Target: NifB/NifX family molybdenum-iron cluster-binding protein, from unclassified Desulfuromonas (possibly one domain of it): MRIAVASKSGTEVDQHFGHAEKFHIYEIGESCASPAKISEVPVVKFCSADPDHVFSHSRMAGILAALDGCALMVTAQIGDYPRQELEKAGIRHVSASGPIEEAICSALHAGNHCHCRSSGCSS

Starting antibody, heavy chain variable domain (HC) and light chain variable domain (LC), each numbered sequentially from 1: VH: QVQLQESGPGLVKPSETLSLTCSVSGAPYSVYHWIWIRQPAGKGLEWIGRFLYDGTTNYNPSLRSRVTMSVDTSKNQFSLKLTSVTAADTAVYYCARKDYGSSGSPFKFYWGQGTLVTVSS VL: DIQMTQSPATLSASVGDRVSITCRASQSIFILLAWYQQKPGKAPKLLIYKASNLASGVPSRFSGSGSGSEFTLTISSLQPDDFAIYYCQQQNKYPFTFGQGTKVEIK

Predicted starting complex, target first:
């Protein structure tokens, strides 16, 4: 499973979806061993100085194209419009904080996608 | 409304280069994946590679040493080159395109009609 | 490369039948699977993406299920327009490999 994470620090879930200029891509196997970072994907950030949303559809389309292959998005926060667009694309969103690997395992455990022991997302 | 059309020679000699162009019409969206897929007669589908709107490319490793994809945005054209062809490269070649930002869905997926390329002496 | 194995290779059925086609991946692809329909002399058509999402304009009698390494395409009530070849494709790791196809024929 491929997971996209918004992170400014690179270690914690600490960034709003709309402010991300890149997403950190993680992969986790069926055994739910510790998630591993596999790449970063640059995007044009969703939020801009244009509150009238003139380019919000085009920015969202660019993010969705870059995330084609991901099943989960983990951010600190997200607005209603991008959340709905992720759902339409079959990408589940989870709001979280704290260490990225723990946030991923917690999100997957709550969704029953894998067995996790304690906080490490392993059986 | 978006239409794709493959063009190129239907016959290519062994050891030469297969060159195909896919043209798009119908006001295509600017955020997309371009894709080449081929199908030998009476057989299944083989993914050749894709070209993302930002220039990122990914090729099938079995073809990587022989395949090149390119886009001419001024002409709305997507091209495939396959070098050193053999009879095993005889197939119907399809271009395909995923356009993002479509209303009502995350993308629209378009296929060309396909073009037969025969590799023969 | 991830190998995709479909079964059966050929399926004979009558109009109105419920039919199911299975696709197995040689390793986990999570939900990153697409199903296509192809009629003779025509390009494939996307039916299902991400294992269970119905593509735009596809009739609701088509459904997809599964995750990990085993997936099923179901047609709840077969129609004359559904006699075709069906392919699965994994979209988890390059190259995005296809299954060998399942031909659905009229009985």

Every structure here is a computer prediction, and each verdict on binding is read from those predicted complexes, not from an experiment.

### Round 1

Problem: The starting design is the current lead. Three changes are made together: HC His33Leu in CDR-H1, and LC Ile31Val and LC Leu32Asn in CDR-L1. How does the binder now compare with the current lead in its binding to the target?

Solution: It is predicted to bind far worse, so the lead stays as it is. HC His33 hydrogen-bonds to the backbone of the target's Ala65 and rests against its Asp68. LC Leu32 sits against the target's Gly69, while LC Ile31 only grazes Ala71 and Gly90. With the changes, the model finds no placement it trusts. Leucine cannot make histidine's side-chain hydrogen bond, which may contribute, but the three effects cannot be separated.

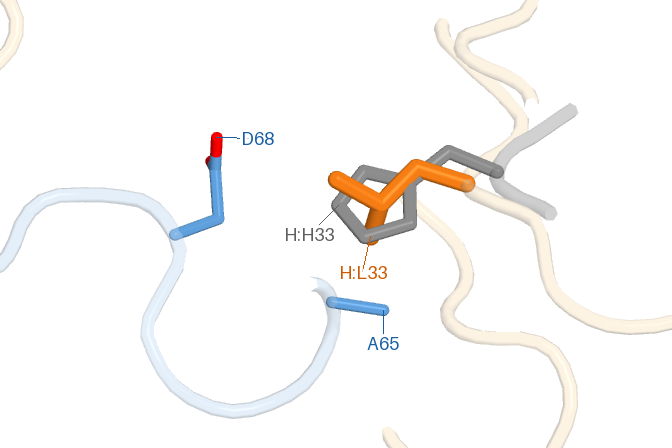
HC His33Leu near the target's Ala65 and Asp68, with the old side chain in gray, the new one in orange and the target's residues in blue. These views use one predicted model apiece and draw its polar contacts as dashes; the description keeps to bonds found in a majority of the models.

### Round 2

Problem: HC Tyr100Arg in CDR-H3 is paired with LC Leu32Tyr in CDR-L1. What does the pair do to the strength of the complex?

Solution: It weakens it greatly, by prediction, and the lead is kept. HC Tyr100 lies against the target's Ala61, Leu64 and Ala65 and hydrogen-bonds to Asp68. LC Leu32 covers Gly69. No reliable pose survives the two changes. A likely reason is that arginine brings charge to a largely greasy patch, even with acidic Asp68 nearby, though LC Leu32Tyr may share the blame.

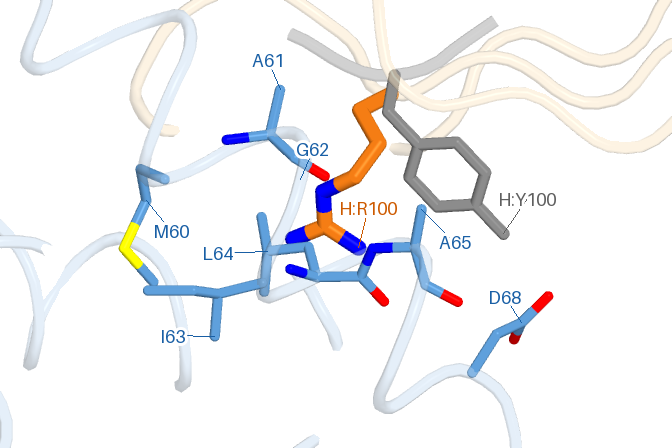
HC Tyr100Arg, laid onto the earlier design's pose, near the target's Ala61, Leu64, Ala65 and Asp68.

### Round 3

Problem: LC Phe30Trp in CDR-L1 comes with LC Tyr49Thr, a framework position. Is this pair favourable or unfavourable for binding?

Solution: Strongly unfavourable, the prediction says, and neither change is kept. LC Phe30 packs against the target's Met1, Ile28 and Gly29, and LC Tyr49 hydrogen-bonds to the backbone of Lys88. Afterwards the docking is no longer predicted with confidence. Threonine is much smaller than tyrosine and may not reach Lys88, but the larger tryptophan could equally be at fault.

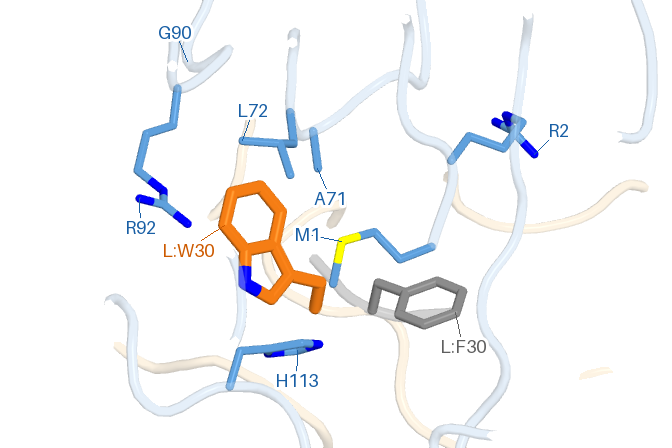
LC Phe30Trp among target residues including Met1, Ala71 and His113.

### Round 4

Problem: HC Val31Thr in CDR-H1 is combined with LC Lys93Leu in CDR-L3. Would you rate the pair positive, negative or null for affinity?

Solution: Negative, most likely, and by a large predicted margin; the current lead is unchanged. HC Val31 sits on the target's Gly62, and LC Lys93 makes only marginal contact with Arg2. The new pair leaves the model unsure how the chains meet. Threonine is close to valine in size but more polar, which may suit this contact less. The old contacts are too modest to explain so large a drop fully.

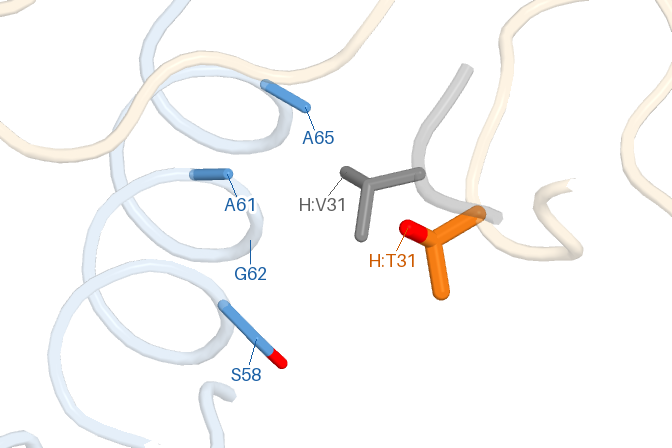
HC Val31Thr, laid onto the earlier design's pose, beside the target's Ala61, Gly62 and Ala65.

### Round 5

Problem: The same heavy-chain position is now changed alone, to a slightly larger greasy residue: HC Val31Ile. Does this hurt the binder's binding?

Solution: Yes, it is predicted to hurt binding badly, and valine stays. HC Val31 rests on the target's Gly62; with isoleucine, the predicted pose can no longer be relied on. Isoleucine is just as greasy as valine, so lost greasiness is not the answer. Its extra bulk may be poorly tolerated, though the contacts do not prove it.

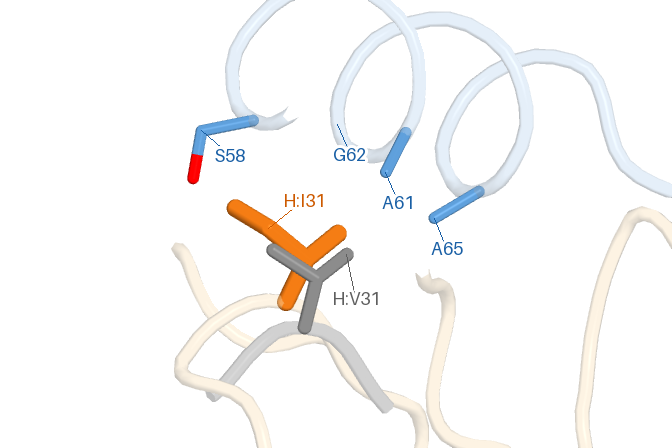
HC Val31Ile near the target's Ser58, Ala61, Gly62 and Ala65.

### Round 6

Problem: Two neighbours in CDR-L2 change together: LC Ser52Arg and LC Asn53Phe. In short, what is the expected effect on binding?

Solution: It is expected to enhance binding, so both changes are carried into the new current lead. LC Asn53 only brushes the target's Gly90, whereas LC Phe53 packs against it. Position 52 has no steady contact before or after. LC Leu32 loses its packing on Gly69, yet the overall prediction improves. The larger aromatic surface at position 53 is the likelier source of the gain, but this round does not isolate it.

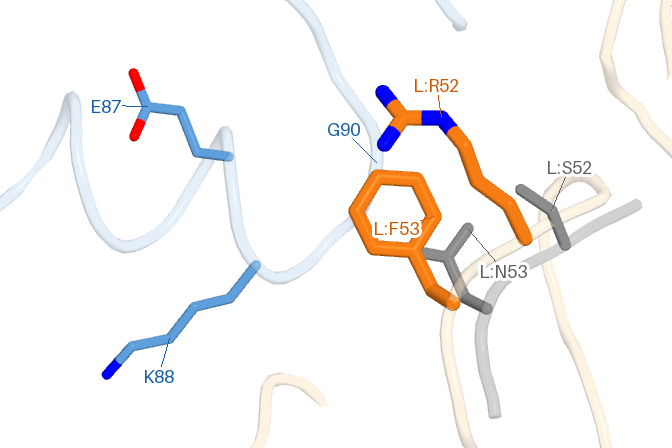
LC Asn53Phe and LC Ser52Arg near the target's Glu87, Lys88 and Gly90.

### Round 7

Problem: Does position 53 need an aromatic ring, or will any greasy side chain do? Following LC Phe53Val, how does the binder compare with the current lead?

Solution: It is predicted to bind far worse, and phenylalanine stays. LC Phe53 packs on the target's Gly90; with valine, no dependable arrangement emerges. Valine is greasy too, but smaller and without a ring, so it probably offers less surface to Gly90.

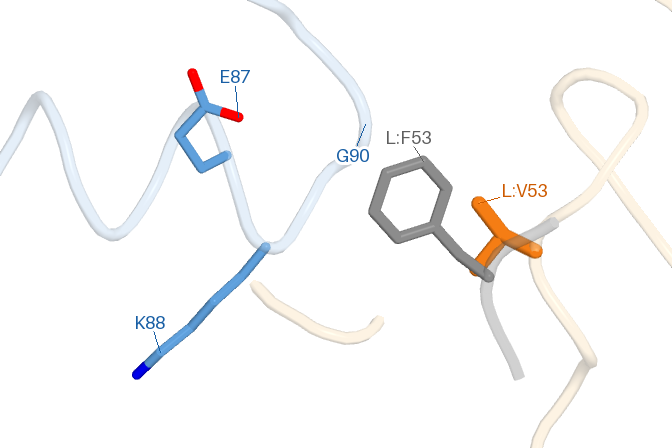
LC Phe53Val near the target's Glu87, Lys88 and Gly90.

### Round 8

Problem: LC Ile31Phe in CDR-L1 joins LC Lys50Asn in CDR-L2. What do they do to the strength of the complex?

Solution: They weaken it severely, by prediction, and both are dropped. In the current lead, LC Lys50 hydrogen-bonds to the backbone of the target's Asp68, Cys70 and Ala89 and packs on Gly90, while LC Ile31 packs on Ala71. The changed design has no pose the model stands behind. Asparagine is polar but shorter than lysine, so it may not span the same backbone groups. The part played by LC Ile31Phe remains unknown.

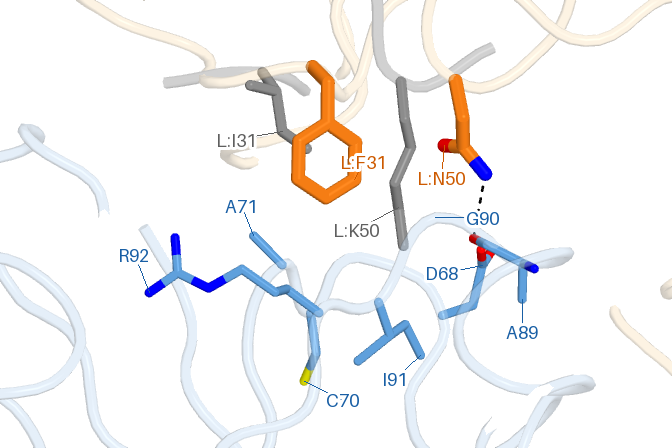
LC Lys50Asn and LC Ile31Phe among target residues including Asp68, Cys70, Ala71, Ala89 and Gly90.

### Round 9

Problem: HC Tyr100 touches both greasy residues and an acid. Is HC Tyr100Leu, changed alone, favourable or unfavourable?

Solution: Unfavourable, and by a wide predicted margin, so tyrosine remains. It packs on the target's Ala61, Leu64 and Ala65 and hydrogen-bonds to Asp68. With leucine, confidence in the complex is gone. Leucine keeps the greasiness but loses both the ring and the hydroxyl. Either loss could matter, and this change alone cannot say which.

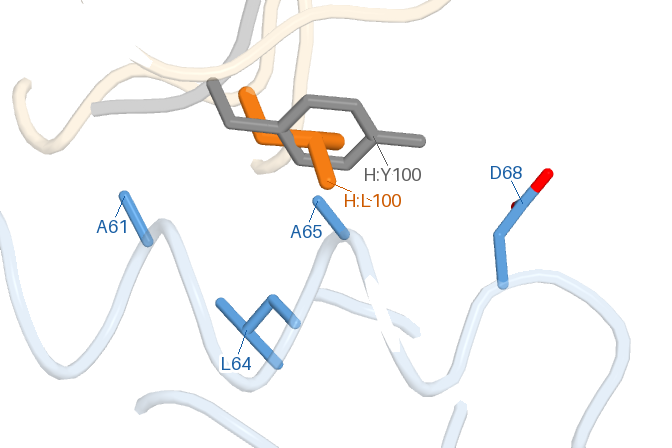
HC Tyr100Leu near the target's Ala61, Leu64, Ala65 and Asp68.

### Round 10

Problem: HC Tyr100Phe keeps the ring and removes only the hydroxyl. Positive, negative or null for affinity?

Solution: Positive, most likely: the prediction improves, and HC Phe100 joins the current lead. The hydrogen bond to the target's Asp68 disappears, but the ring still packs on Ala61, Leu64 and Ala65, and now on Asp68 as well. The aromatic surface seems to matter more here than the hydroxyl.

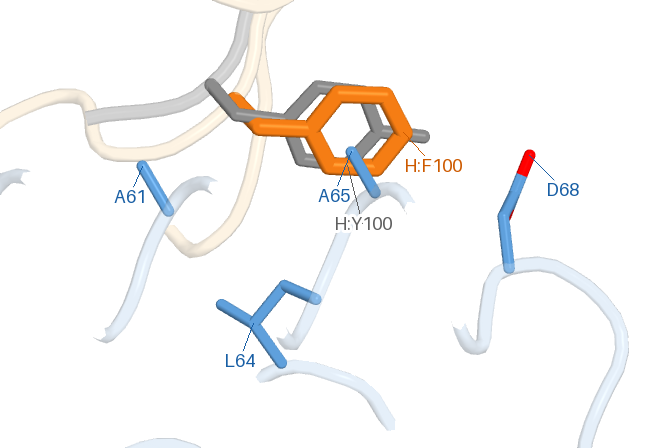
HC Tyr100Phe near the target's Ala61, Leu64, Ala65 and Asp68.

### Round 11

Problem: Further along CDR-H3, a small proline becomes a large aromatic: HC Pro106Phe. Does that hurt the binder's binding?

Solution: Yes, by prediction it hurts badly, and proline is retained. HC Pro106 packs on the target's Lys88 and Ala89; with phenylalanine, the model cannot commit to a pose. The added bulk may not fit, or losing proline's rigidity may disturb the loop.

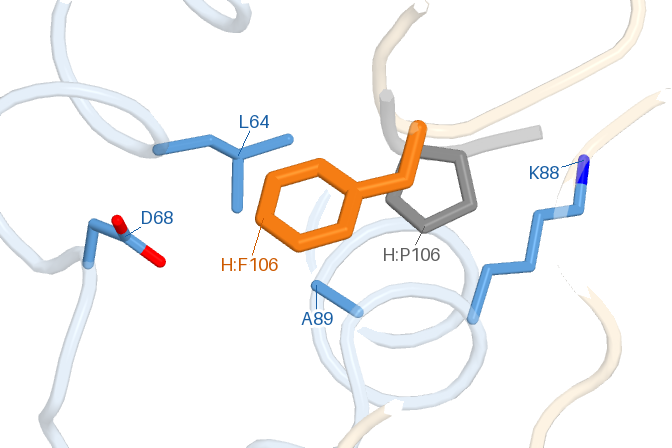
HC Pro106Phe near the target's Leu64, Asp68, Lys88 and Ala89.

### Round 12

Problem: LC Tyr49His puts a smaller polar ring at the framework position seen in round 3, this time alone. What effect on binding should you expect?

Solution: It is expected to diminish binding greatly, so tyrosine stays. LC Tyr49 hydrogen-bonds to the backbone of the target's Lys88 and packs on Ala89. Histidine keeps the packing but loses the hydrogen bond. HC Val31 gains packing on Gly62, which does not make up for it. The lost hydrogen bond is the clearest candidate for the drop.

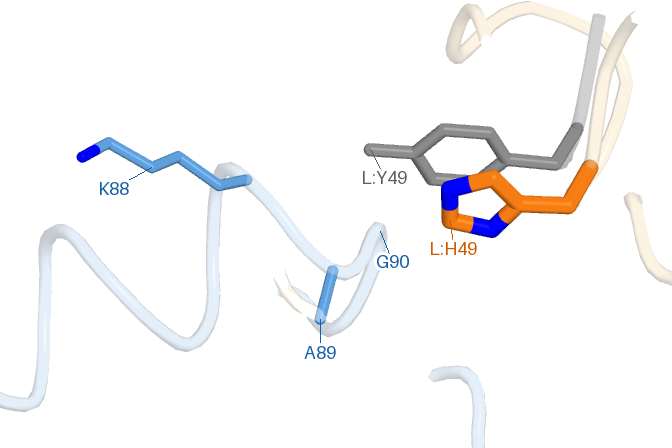
LC Tyr49His near the target's Lys88, Ala89 and Gly90.

### Round 13

Problem: HC Pro106Asp places a negative charge close to the target's Lys88. How does the binder now compare with the current lead?

Solution: It is predicted to bind far worse, and proline is kept again. The packing of HC Pro106 on Lys88 and Ala89 is not replaced by any trustworthy contact. An acid beside a lysine might look attractive, but aspartate is also polar where proline packed, and that may cost more.

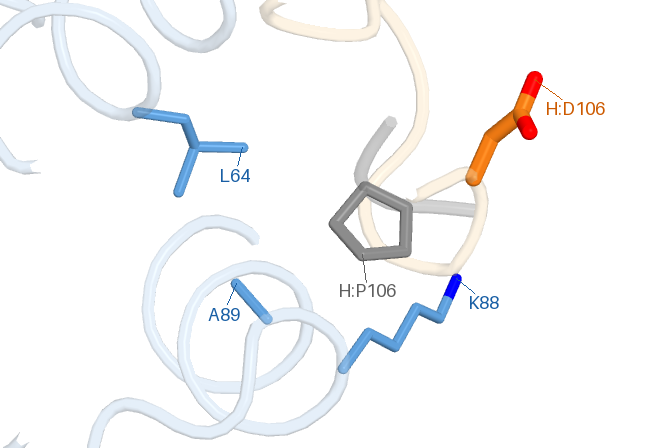
HC Pro106Asp, laid onto the earlier design's pose, near the target's Leu64, Lys88 and Ala89.

### Round 14

Problem: LC Phe30Trp returns, now alongside LC Phe53Ser. What does this pair do to the strength of the complex?

Solution: It weakens it by a large predicted margin, and neither change is kept. LC Phe30 packs on the target's Met1 and Gly29. LC Trp30 packs on Met1, Ala71 and His113 and hydrogen-bonds to His113. Meanwhile LC Ser53 merely skims Gly90, where phenylalanine packed, and HC Tyr53 loses its packing on Ala65. Serine's small, polar side chain probably gives up useful surface, but the pair does not isolate it.

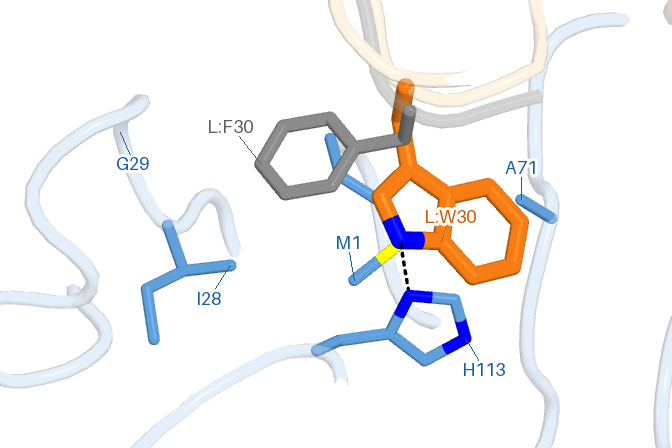
LC Phe30Trp near the target's Met1, Gly29, Ala71 and His113.

### Round 15

Problem: HC Tyr53Phe in CDR-H2 is paired with HC Phe100Ser in CDR-H3. Favourable or unfavourable for binding?

Solution: Very unfavourable, by prediction; the lead keeps both aromatics. HC Tyr53 packs on the target's Ala65, and HC Phe100 on Ala61, Leu64, Ala65 and Asp68. No convincing complex forms after the pair. Serine removes the ring at position 100, a plausible main cause, while the effect of HC Tyr53Phe stays hidden.

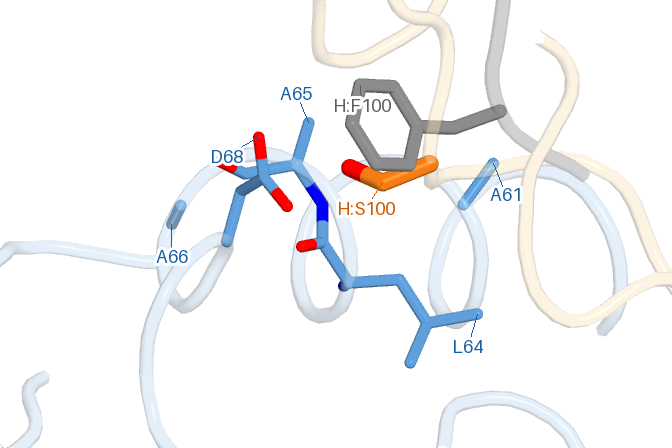
HC Phe100Ser, laid onto the earlier design's pose, near the target's Ala61, Leu64, Ala65 and Asp68.

### Round 16

Problem: Two changes restore earlier residues, HC Phe100Tyr and LC Phe53Asn, and a third is new: LC Gln91Glu in CDR-L3. Positive, negative or null for affinity?

Solution: Negative, most likely, though the predicted loss is plain rather than drastic. The lead is unchanged. HC Tyr100 no longer packs on the target's Asp68, and LC Asn53 makes only a faint contact with Gly90. LC Glu91 gains a backbone hydrogen bond to Arg2, but its negative charge lies near Asp68, a likely source of repulsion. LC Leu32 also gains packing on Ala71. The balance is unfavourable, with no single culprit shown.

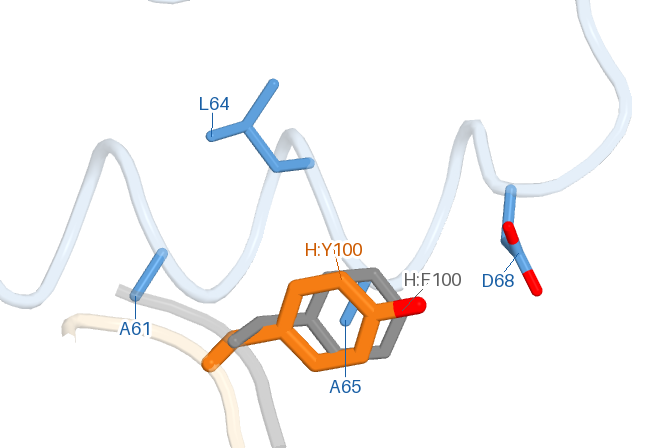
HC Phe100Tyr near the target's Ala61, Leu64, Ala65 and Asp68.

### Round 17

Problem: HC Leu52Asn in CDR-H2, LC Ile31Val in CDR-L1 and LC Phe96Tyr in CDR-L3 arrive together. Do they hurt the binder's binding?

Solution: No, they are predicted to help, and all three enter the lead. LC Tyr96 hydrogen-bonds to the target's Arg2, where phenylalanine had no steady contact. HC Val31 gains packing on Ala65. LC Val31 gives up the packing on Ala71 and barely meets His113, and HC position 52 has no steady contact either way. The new hydrogen bond is a reasonable explanation, not an isolated one.

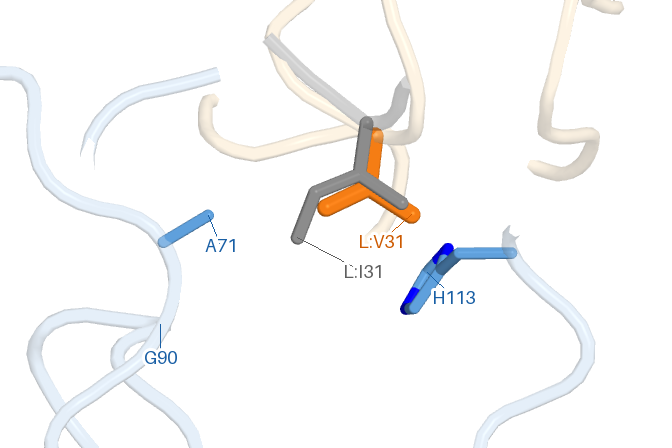
LC Ile31Val near the target's Ala71, Gly90 and His113.

### The final design

The design from round 17 is the overall best, predicted to bind far better than the start: VH: QVQLQESGPGLVKPSETLSLTCSVSGAPYSVYHWIWIRQPAGKGLEWIGRFNYDGTTNYNPSLRSRVTMSVDTSKNQFSLKLTSVTAADTAVYYCARKDFGSSGSPFKFYWGQGTLVTVSS VL: DIQMTQSPATLSASVGDRVSITCRASQSIFVLLAWYQQKPGKAPKLLIYKARFLASGVPSRFSGSGSGSEFTLTISSLQPDDFAIYYCQQQNKYPYTFGQGTKVEIK

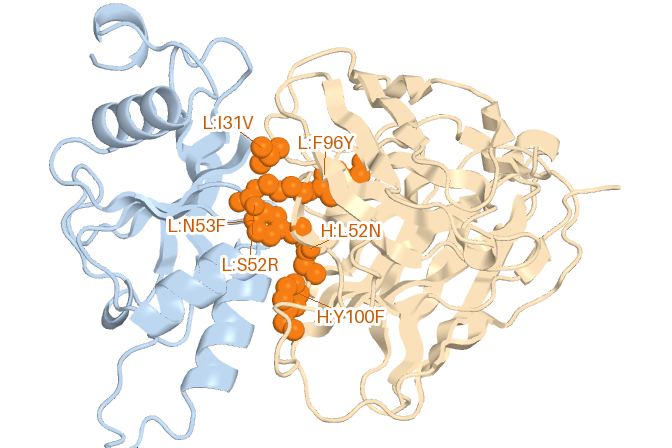
The whole final complex, with the target in pale blue, the binder in pale orange and the side chains that differ from the start as orange spheres.

### What this target wants from a binder

The predictions favor an aromatic at HC position 100, over the target's Ala61, Leu64, Ala65 and Asp68. Phenylalanine does better than tyrosine, and leucine alone fails; arginine and serine also fare badly, but in company. Around it, keep valine at HC 31, since even isoleucine costs dearly, and proline at HC 106, where neither phenylalanine nor aspartate serves.

Asp68 favors positive partners: in the final model HC Arg50 and HC Lys98 both form salt bridges with it. Avoid placing negative charge nearby, though LC Gln91Glu was tried only in a group.

On the light chain, keep tyrosine at 49 for the backbone of Lys88, and phenylalanine at 53 to cover Gly90. Lysine at 50 and histidine at HC 33 reach the target's backbone and look worth keeping, as does phenylalanine at LC 30, but their replacements were never tested alone. Tyrosine at LC 96, reaching Arg2, is promising on the same terms.